# Mutating an antibody Fv against a Fusobacterium head decoration protein

A glutamate in one loop of the Fusobacterium head decoration protein points into the heavy chain of our starting antibody, where arginine and asparagine side chains meet it. Around it lie the loops and strands that complete the binding site.

Target sequence: MSNNVKFTNQEKQIFYGNYPLISEALVVKTAVKEGDVIGVDTSGNYGKYDEVTYTTPYAIAYEAGEVDKSCSCILTAYLMESFVLLPETADKKLKLKQELRKISLFLK

Starting Fv: VH: EVQLVESGGGLVQPGGSLRLSCAASGFTVSFGRMHWVRQAPGKGLEWVASINVDRGRIYYADSVKGRFTISADTSKNTAYLQMNSLRAEDTAVYYCARTQSSEGLKYWGQGTLVTVSS VL: DIQMTQSPSSLSASVGDRVTITCRASQSIFFFLAWYQQKPGKAPKLLIYSATNLLSGVPSRFSGSRSGTDFTLTISSLQPEDFATYYCQQKLLYPRTFGQGTKVEIK

Predicted structure:
Amino acid sequence: MSNNVKFTNQEKQIFYGNYPLISEALVVKTAVKEGDVIGVDTSGNYGKYDEVTYTTPYAIAYEAGEVDKSCSCILTAYLMESFVLLPETADKKLKLKQELRKISLFLK
Amino acid sequence: EVQLVESGGGLVQPGGSLRLSCAASGFTVSFGRMHWVRQAPGKGLEWVASINVDRGRIYYADSVKGRFTISADTSKNTAYLQMNSLRAEDTAVYYCARTQSSEGLKYWGQGTLVTVSS
Amino acid sequence: DIQMTQSPSSLSASVGDRVTITCRASQSIFFFLAWYQQKPGKAPKLLIYSATNLLSGVPSRFSGSRSGTDFTLTISSLQPEDFATYYCQQKLLYPRTFGQGTKVEIK
């Protein structure tokens, strides 16, 4: 049988309101996918947010980014929560959403 | 190294259907975004549809919504555009294109012609 | 939807000329703009991304700039291979939209 993954014909909104968007191109030290939270490590380097290395939330990847390449990121916005790749664990998700709110990334 | 090869174009009557294929090599279609962009004879570029396989996010131009379906088969590393209820204004060269990162439409195929005529 | 109004629609120029093409967005798109070159019978080629960033391998005579919602592609000294049609594209929102194109012809 095919390993084919078929996608439904649907359009998903990215922004939920008109908000002054601030964006920045960031060089990332890890590969990131569209919607990943970007974190900062203790040396000021950017990468995929985690609880080990890139522990300080900073931005959302608007487009995918390759290692050591520029990634288009959103620093402030009214974003649909479904656009952002959040942790699956309820406690971690809530904590990260609260941190993102502090940096003007408002998820609905 | 990256190659995109479109196929499936041809002549079709109004109301008919065609399926375009975009065979990819040098990358996995599940990474980044795959796009269809068309150009009517003597006209400019028009974005048609985009898919991010990994995120399951799909978008269509209003002119094709409800009639066209973009999809991908990761086992064949191929993107598709199913075109139904074709109209004369759908006549164009259809390009497959790819966004790997923030650089936009960096990679393009050579296009396949679709002619919708009675 | 974001409309991209490109001007001029065509221009005639000589080798060595400085050529300027403009593109105006109907609302703020920040730096989410790309410029493409297309020669007859060929697929478009990406030149500039993020409004001002020259893609690797593109000659340095090409440059991009932004002032608010106005974007400019400049060719500092036109070469024979630069006679083509140029398109801008906004990359902030869906639907993605292109400008109408600017055909640069030999005088």

Every structure and every effect on binding described here is computed, and none is measured. Numbering runs sequentially along each chain. Antibody residues carry the label VH or VL, and unlabelled residues belong to the target, so the glutamate is simply E34. Each candidate is compared with the working design, the best one so far.

## VH V29I, V53P, T99F and VL L93S

If we introduce VH V29I, V53P and T99F with VL L93S, the prediction is looser binding. VL L93 rests against F15, whereas the small, polar serine only grazes Y62. The proline at VH 53 trades F7 for V5, the phenylalanine at VH 99 reaches E63, and VH 29 stays clear of the target. Lost hydrophobic contact is a plausible cost, although no mutation is isolated. We keep the starting design.

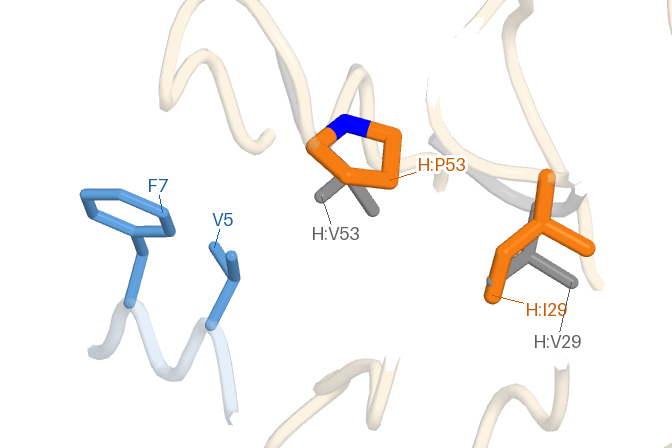
VH V53P and V29I with target V5 and F7, showing old side chains in gray, new ones in orange and target residues in blue. Each close-up shows one of several predicted models, with close polar atoms joined by dashes; the discussion ignores those that don't recur across predictions.

## VH Q100A and VL F30L

For VH Q100A with VL F30L, the model expects binding to rise. Alanine gives up the glutamine's hydrogen bond to E66 but still lies against it, and leucine preserves the contact with L21. VH F31 now settles onto A64 and G65, and VH S102 pairs its backbone with that of S70. Smaller side chains may let the loops sit closer, outweighing losses such as the salt bridge from VH R55 to E34. This becomes the working design.

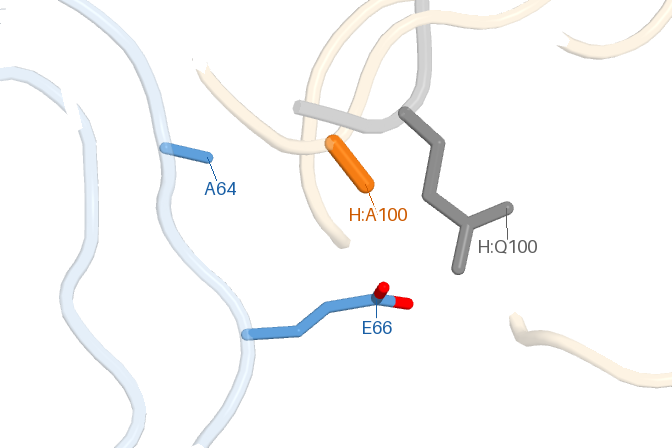
VH Q100A with target A64 and E66.

## VH F31Y and S102V

Against the target, the form with VH F31Y and S102V is predicted to perform worse than the working design. Tyrosine only brushes V32 and A64, where phenylalanine covered A64, G65 and E66. Valine loses the serine's hydrogen bonds to S70, including the backbone pairing; its branched side chain may fit poorly against this strand. Either loss could matter, and we keep neither mutation.

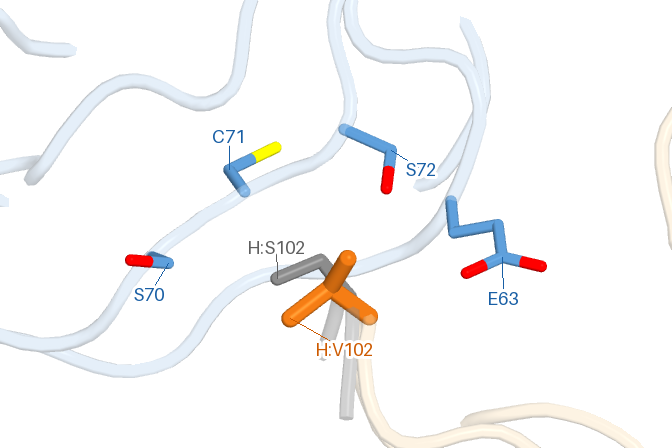
VH S102V with target E63, S70, C71 and S72.

## VH R33N, G56L, S102K and VL Y49S

Applied together, VH R33N, G56L and S102K with VL Y49S are predicted to be detrimental to binding. Asparagine cannot replace the arginine's salt bridge to E34. Lysine keeps the backbone pairing with S70 and reaches A25, but loses the serine's other hydrogen bonds. Leucine finds F7, while VL 49 has no stable contact in either form. The whole pose shifts, making blame hard to assign, and the candidate is set aside.

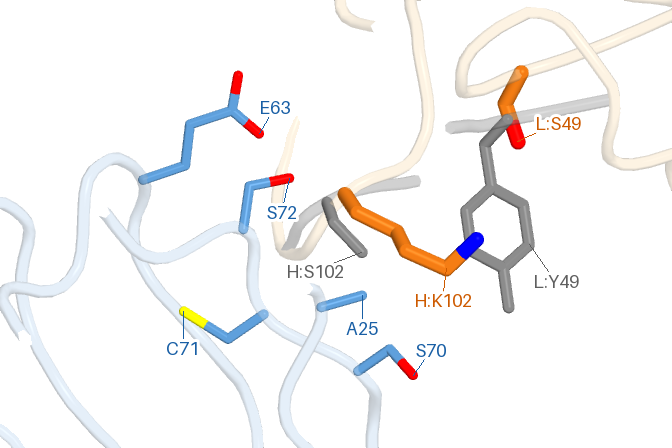
VH S102K and VL Y49S with target A25, E63, S70, C71 and S72.

## VH F31D and VL L92W

The predicted binding verdict for VH F31D with VL L92W is that it worsens. Tryptophan adds contact with F15 and Y62 to that with L21. Aspartate, however, leaves the A64 to E66 stretch altogether, perhaps because it offers little nonpolar surface and shares the charge of E66. The pose moves, and the hydrogen bonds from VH N52 to E34 and VH S102 to S70 disappear. The working design stands.

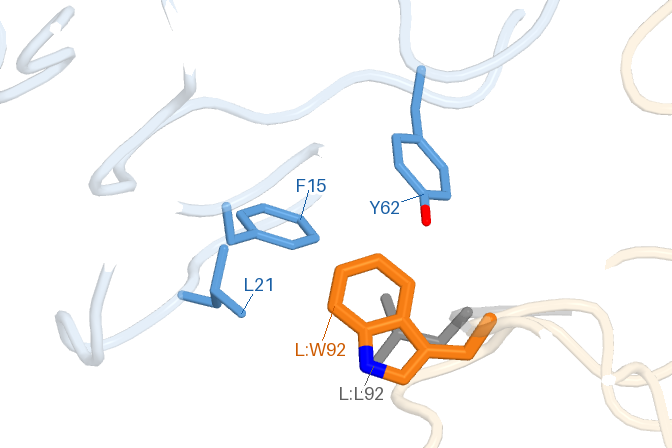
VL L92W with target F15, L21 and Y62.

## VH R33S, I58T, A100Q and VL L93G

If we introduce VH R33S, I58T and A100Q with VL L93G, we see much looser predicted binding. Serine loses the salt bridge to E34, glycine gives up F15, and VH 58 remains barely in reach of K12. Glutamine recovers its hydrogen bond to E66, but VH F31 leaves G65 and VH S102 loses its backbone pairing with S70. Both contacts arrived alongside the alanine, which suggests that a small residue at VH 100 helps. Nothing is carried forward.

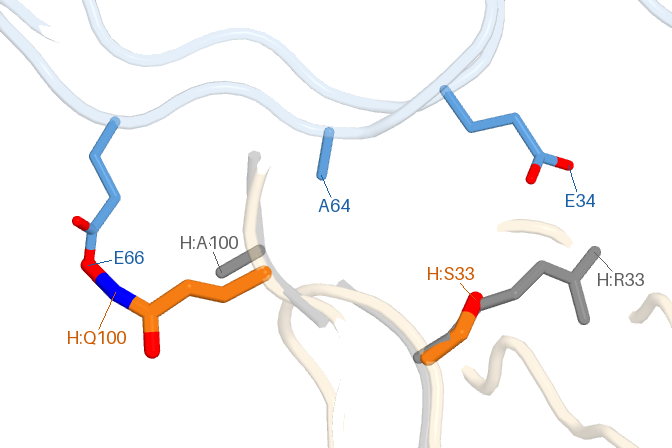
VH A100Q and R33S with target E34, A64 and E66.

## VH N52L, Y59W and VL L30V, L92F

For VH N52L and Y59W with VL L30V and L92F, the model expects binding to fall sharply. It cannot place the antibody reliably, so there are no new contacts to interpret. The original residues hydrogen bond to E34 (VH N52) and the K12 backbone (VH Y59), and lie against L21 (VL L30 and L92). Disturbing these separate patches at once may be too much, and we discard the candidate.

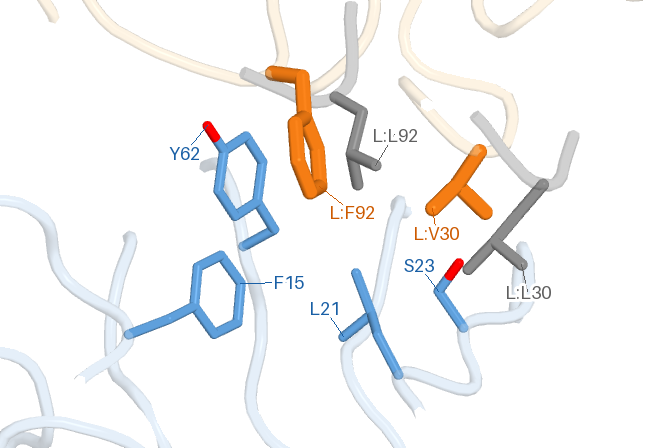
VL L92F and L30V with target F15, L21, S23 and Y62.

## VH T99S, S102D and VL L30D, F32L

Against the target, the form with VH T99S and S102D plus VL L30D and F32L is predicted to outperform the working design. The aspartate at VL 30 moves from L21 to I22 and S23, hydrogen bonding to both the backbone and side chain of S23. The aspartate at VH 102 keeps the S70 backbone pairing and extends along C71 and S72. VL L32 retains only Y62, and VH 99 still makes no lasting contact.

Short polar groups seem to suit these serine-bearing strands, although credit belongs to the set. VH S101 also gains a hydrogen bond to the E66 backbone, while VL K91 loses its salt bridge to E63. All four mutations enter the working design.

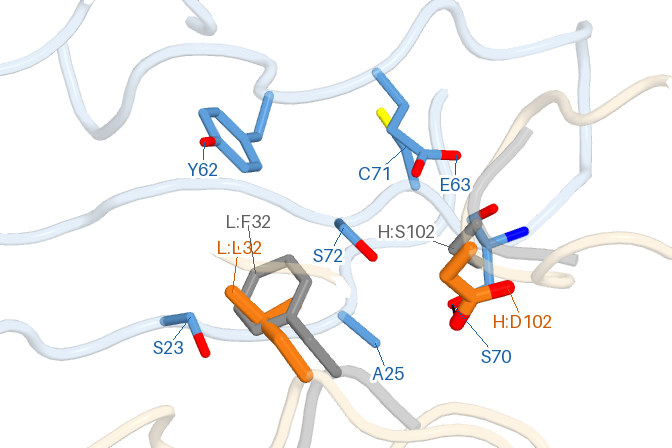
VH S102D and VL F32L with target S23, Y62, E63, S70, C71 and S72.

## VH V53I

Applied alone, VH V53I is predicted to be roughly neutral for binding. Valine touches V5 and F7, while the larger isoleucine merely skims F7, and neighbouring VH D54 loses its close fit against K33. These peripheral contacts apparently contribute little. Valine stays.

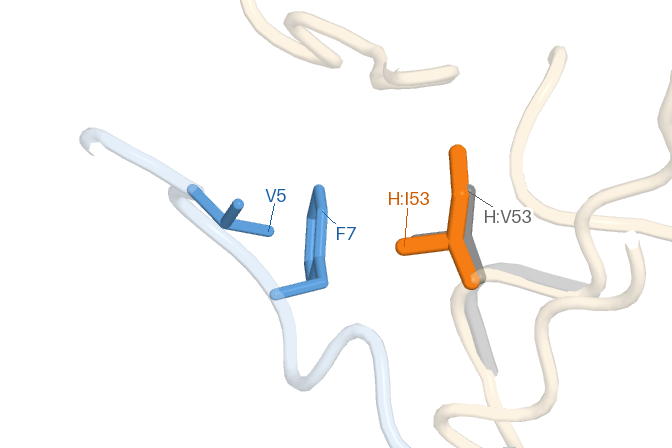
VH V53I with target V5 and F7.

## VH R33T

The predicted binding verdict for VH R33T is that it holds about steady. Threonine gives up salt bridges to E34 and E63 and a hydrogen bond to the Y62 backbone. A new salt bridge from VH R98 to E66 may compensate. We keep the arginine, but its removal alone probably does not explain the earlier results with VH R33N and R33S.

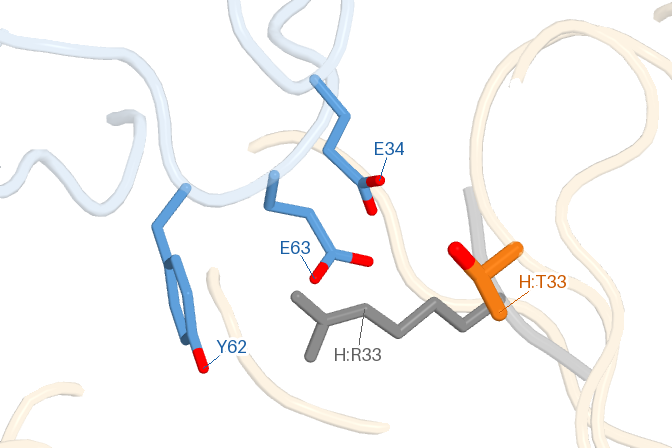
VH R33T with target E34, Y62 and E63.

## VH G32E and VL F31L

If we introduce VH G32E with VL F31L, the prediction is far looser binding. The glycine sits just within reach of A64, and its replacement brings a negative charge close to E66. VH F31 loses its hold on A64, G65 and E66. VL 31 has only slight contact with S23 either way, so repulsion and crowding from the glutamate are the likelier cause. We keep neither mutation.

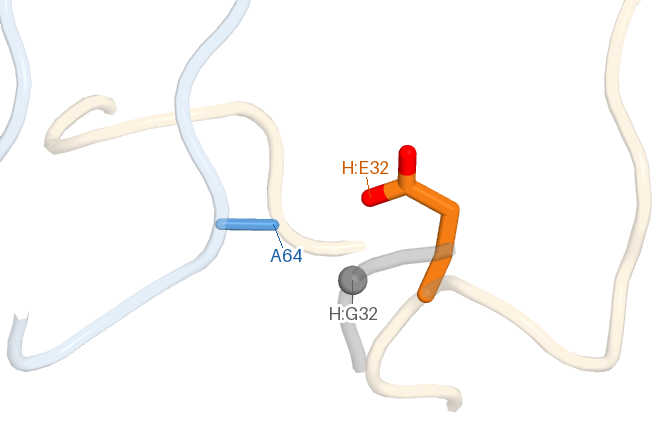
VH G32E with target A64.

## VH N52L and S99G

For VH N52L with S99G, the model expects binding to fall. Leucine still lies against E34 but cannot hydrogen bond to it, leaving a charged group beside a nonpolar one. VH 99 has no steady contact before or after, though glycine could loosen the loop. VH F31 also slips off A64 and G65. The working design is unchanged.

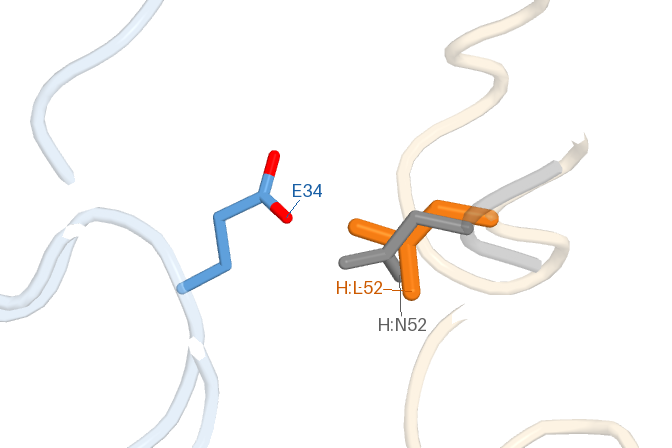
VH N52L with target E34.

## VH R55D and VL D30Y

Against the target, the form with VH R55D and VL D30Y is predicted to perform far worse than the working design, and no reliable complex emerges. The arginine hydrogen bonds to the backbones of E34, S82 and F83 and rests on L85. Aspartate is shorter and cannot donate to backbone carbonyls. Tyrosine meanwhile replaces the aspartate that bonds to S23. Either change could be responsible, and both are dropped.

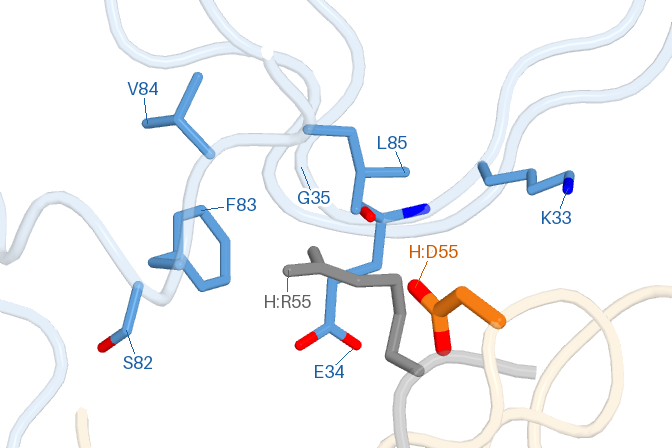
VH R55D with target E34, S82, F83 and L85.

## VH D102L and VL F31R

Applied together, VH D102L and VL F31R are predicted to be about neutral for binding. Leucine keeps the S70 backbone pairing and the contacts along S70 to S72, and adds A25. Arginine, like the phenylalanine before it, hardly reaches S23. Backbone pairing at VH 102 therefore seems to matter more than negative charge. The working design stays.

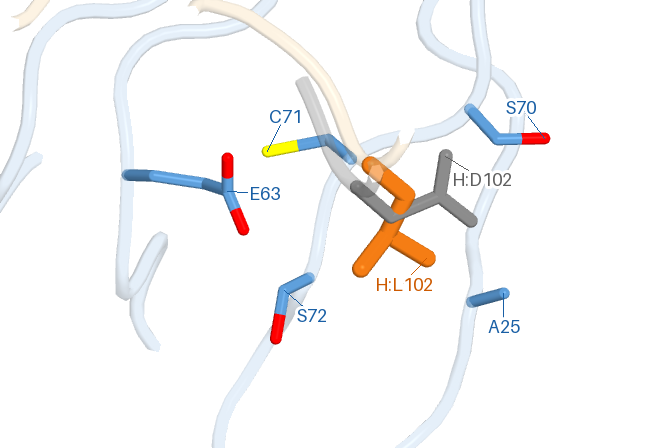
VH D102L with target A25, S70, C71 and S72.

## VH L105S

The predicted binding verdict for VH L105S is that it improves. Leucine has no steady target contact and serine only grazes E63, so the effect is probably indirect. Salt bridges form from VH R98 to E66 and from VL K91 to E63, suggesting that the smaller residue lets CDR-H3 and its neighbours resettle. This happens even as VH D102 leaves S72 and nears the like charge of E63. We adopt the serine.

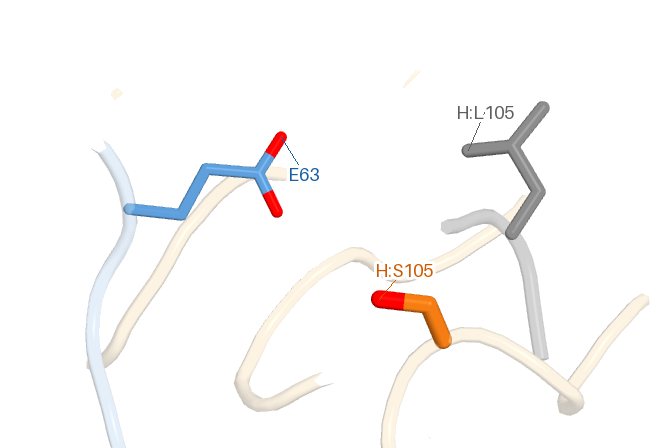
VH L105S with target E63, the earlier binder overlaid on the new pose.

## VL L32Y and L92W

If we introduce VL L32Y with L92W, we see much looser predicted binding and no trustworthy pose. Both leucines lie against Y62, with VL L32 also touching S23, and VL L92 touching F15 and L21. Two large aromatic rings may overfill this shared space. The leucines remain.

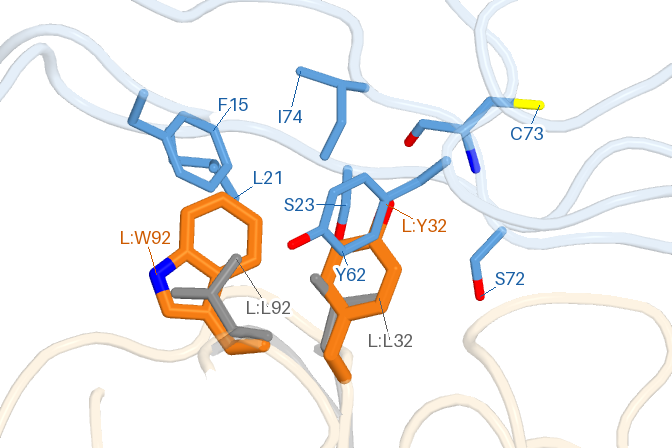
VL L92W and L32Y with target F15, L21, S23 and Y62, the variant overlaid on the earlier design's pose.

## The resulting design and what the target favors

The best design carries VH T99S, Q100A, S102D and L105S with VL F30D and F32L. It is predicted to bind far better than the start, with a confidently modelled interface.

Final Fv: VH: EVQLVESGGGLVQPGGSLRLSCAASGFTVSFGRMHWVRQAPGKGLEWVASINVDRGRIYYADSVKGRFTISADTSKNTAYLQMNSLRAEDTAVYYCARSASDEGSKYWGQGTLVTVSS VL: DIQMTQSPSSLSASVGDRVTITCRASQSIDFLLAWYQQKPGKAPKLLIYSATNLLSGVPSRFSGSRSGTDFTLTISSLQPEDFATYYCQQKLLYPRTFGQGTKVEIK

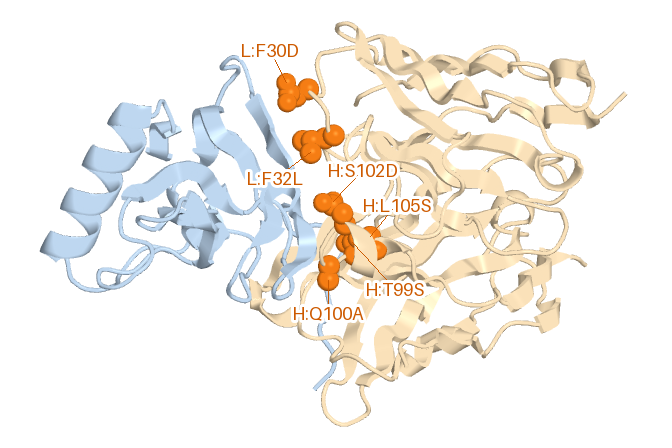
The final complex, with the target in pale blue, the binder in pale orange and side chains that differ from the start as orange spheres.

Around E34, the predictions favor hydrogen bond donors: asparagine at VH 52, and arginine at VH 55 reaching the backbones of E34, S82 and F83. The A64 to E66 loop suits phenylalanine at VH 31, with glycine at VH 32 and alanine at VH 100 leaving it room. The acidic E63 and E66 pair with VL K91, VL R96 and VH R98, apparently helped by serine at VH 105. VH 102 does best when its backbone pairs with S70, with aspartate or leucine as its side chain.

On the light chain, the predictions favor aspartate at VL 30 against S23, and leucines at VL 32, 92 and 93 over the hydrophobic patch of F15, L21 and Y62. VH 33 and 53 tolerate some change. The features to avoid, each inferred from combined mutations, are acidic residues at VH 31, 32 or 55, leucine at VH 52, large aromatics at VL 92 and very small residues at VL 93.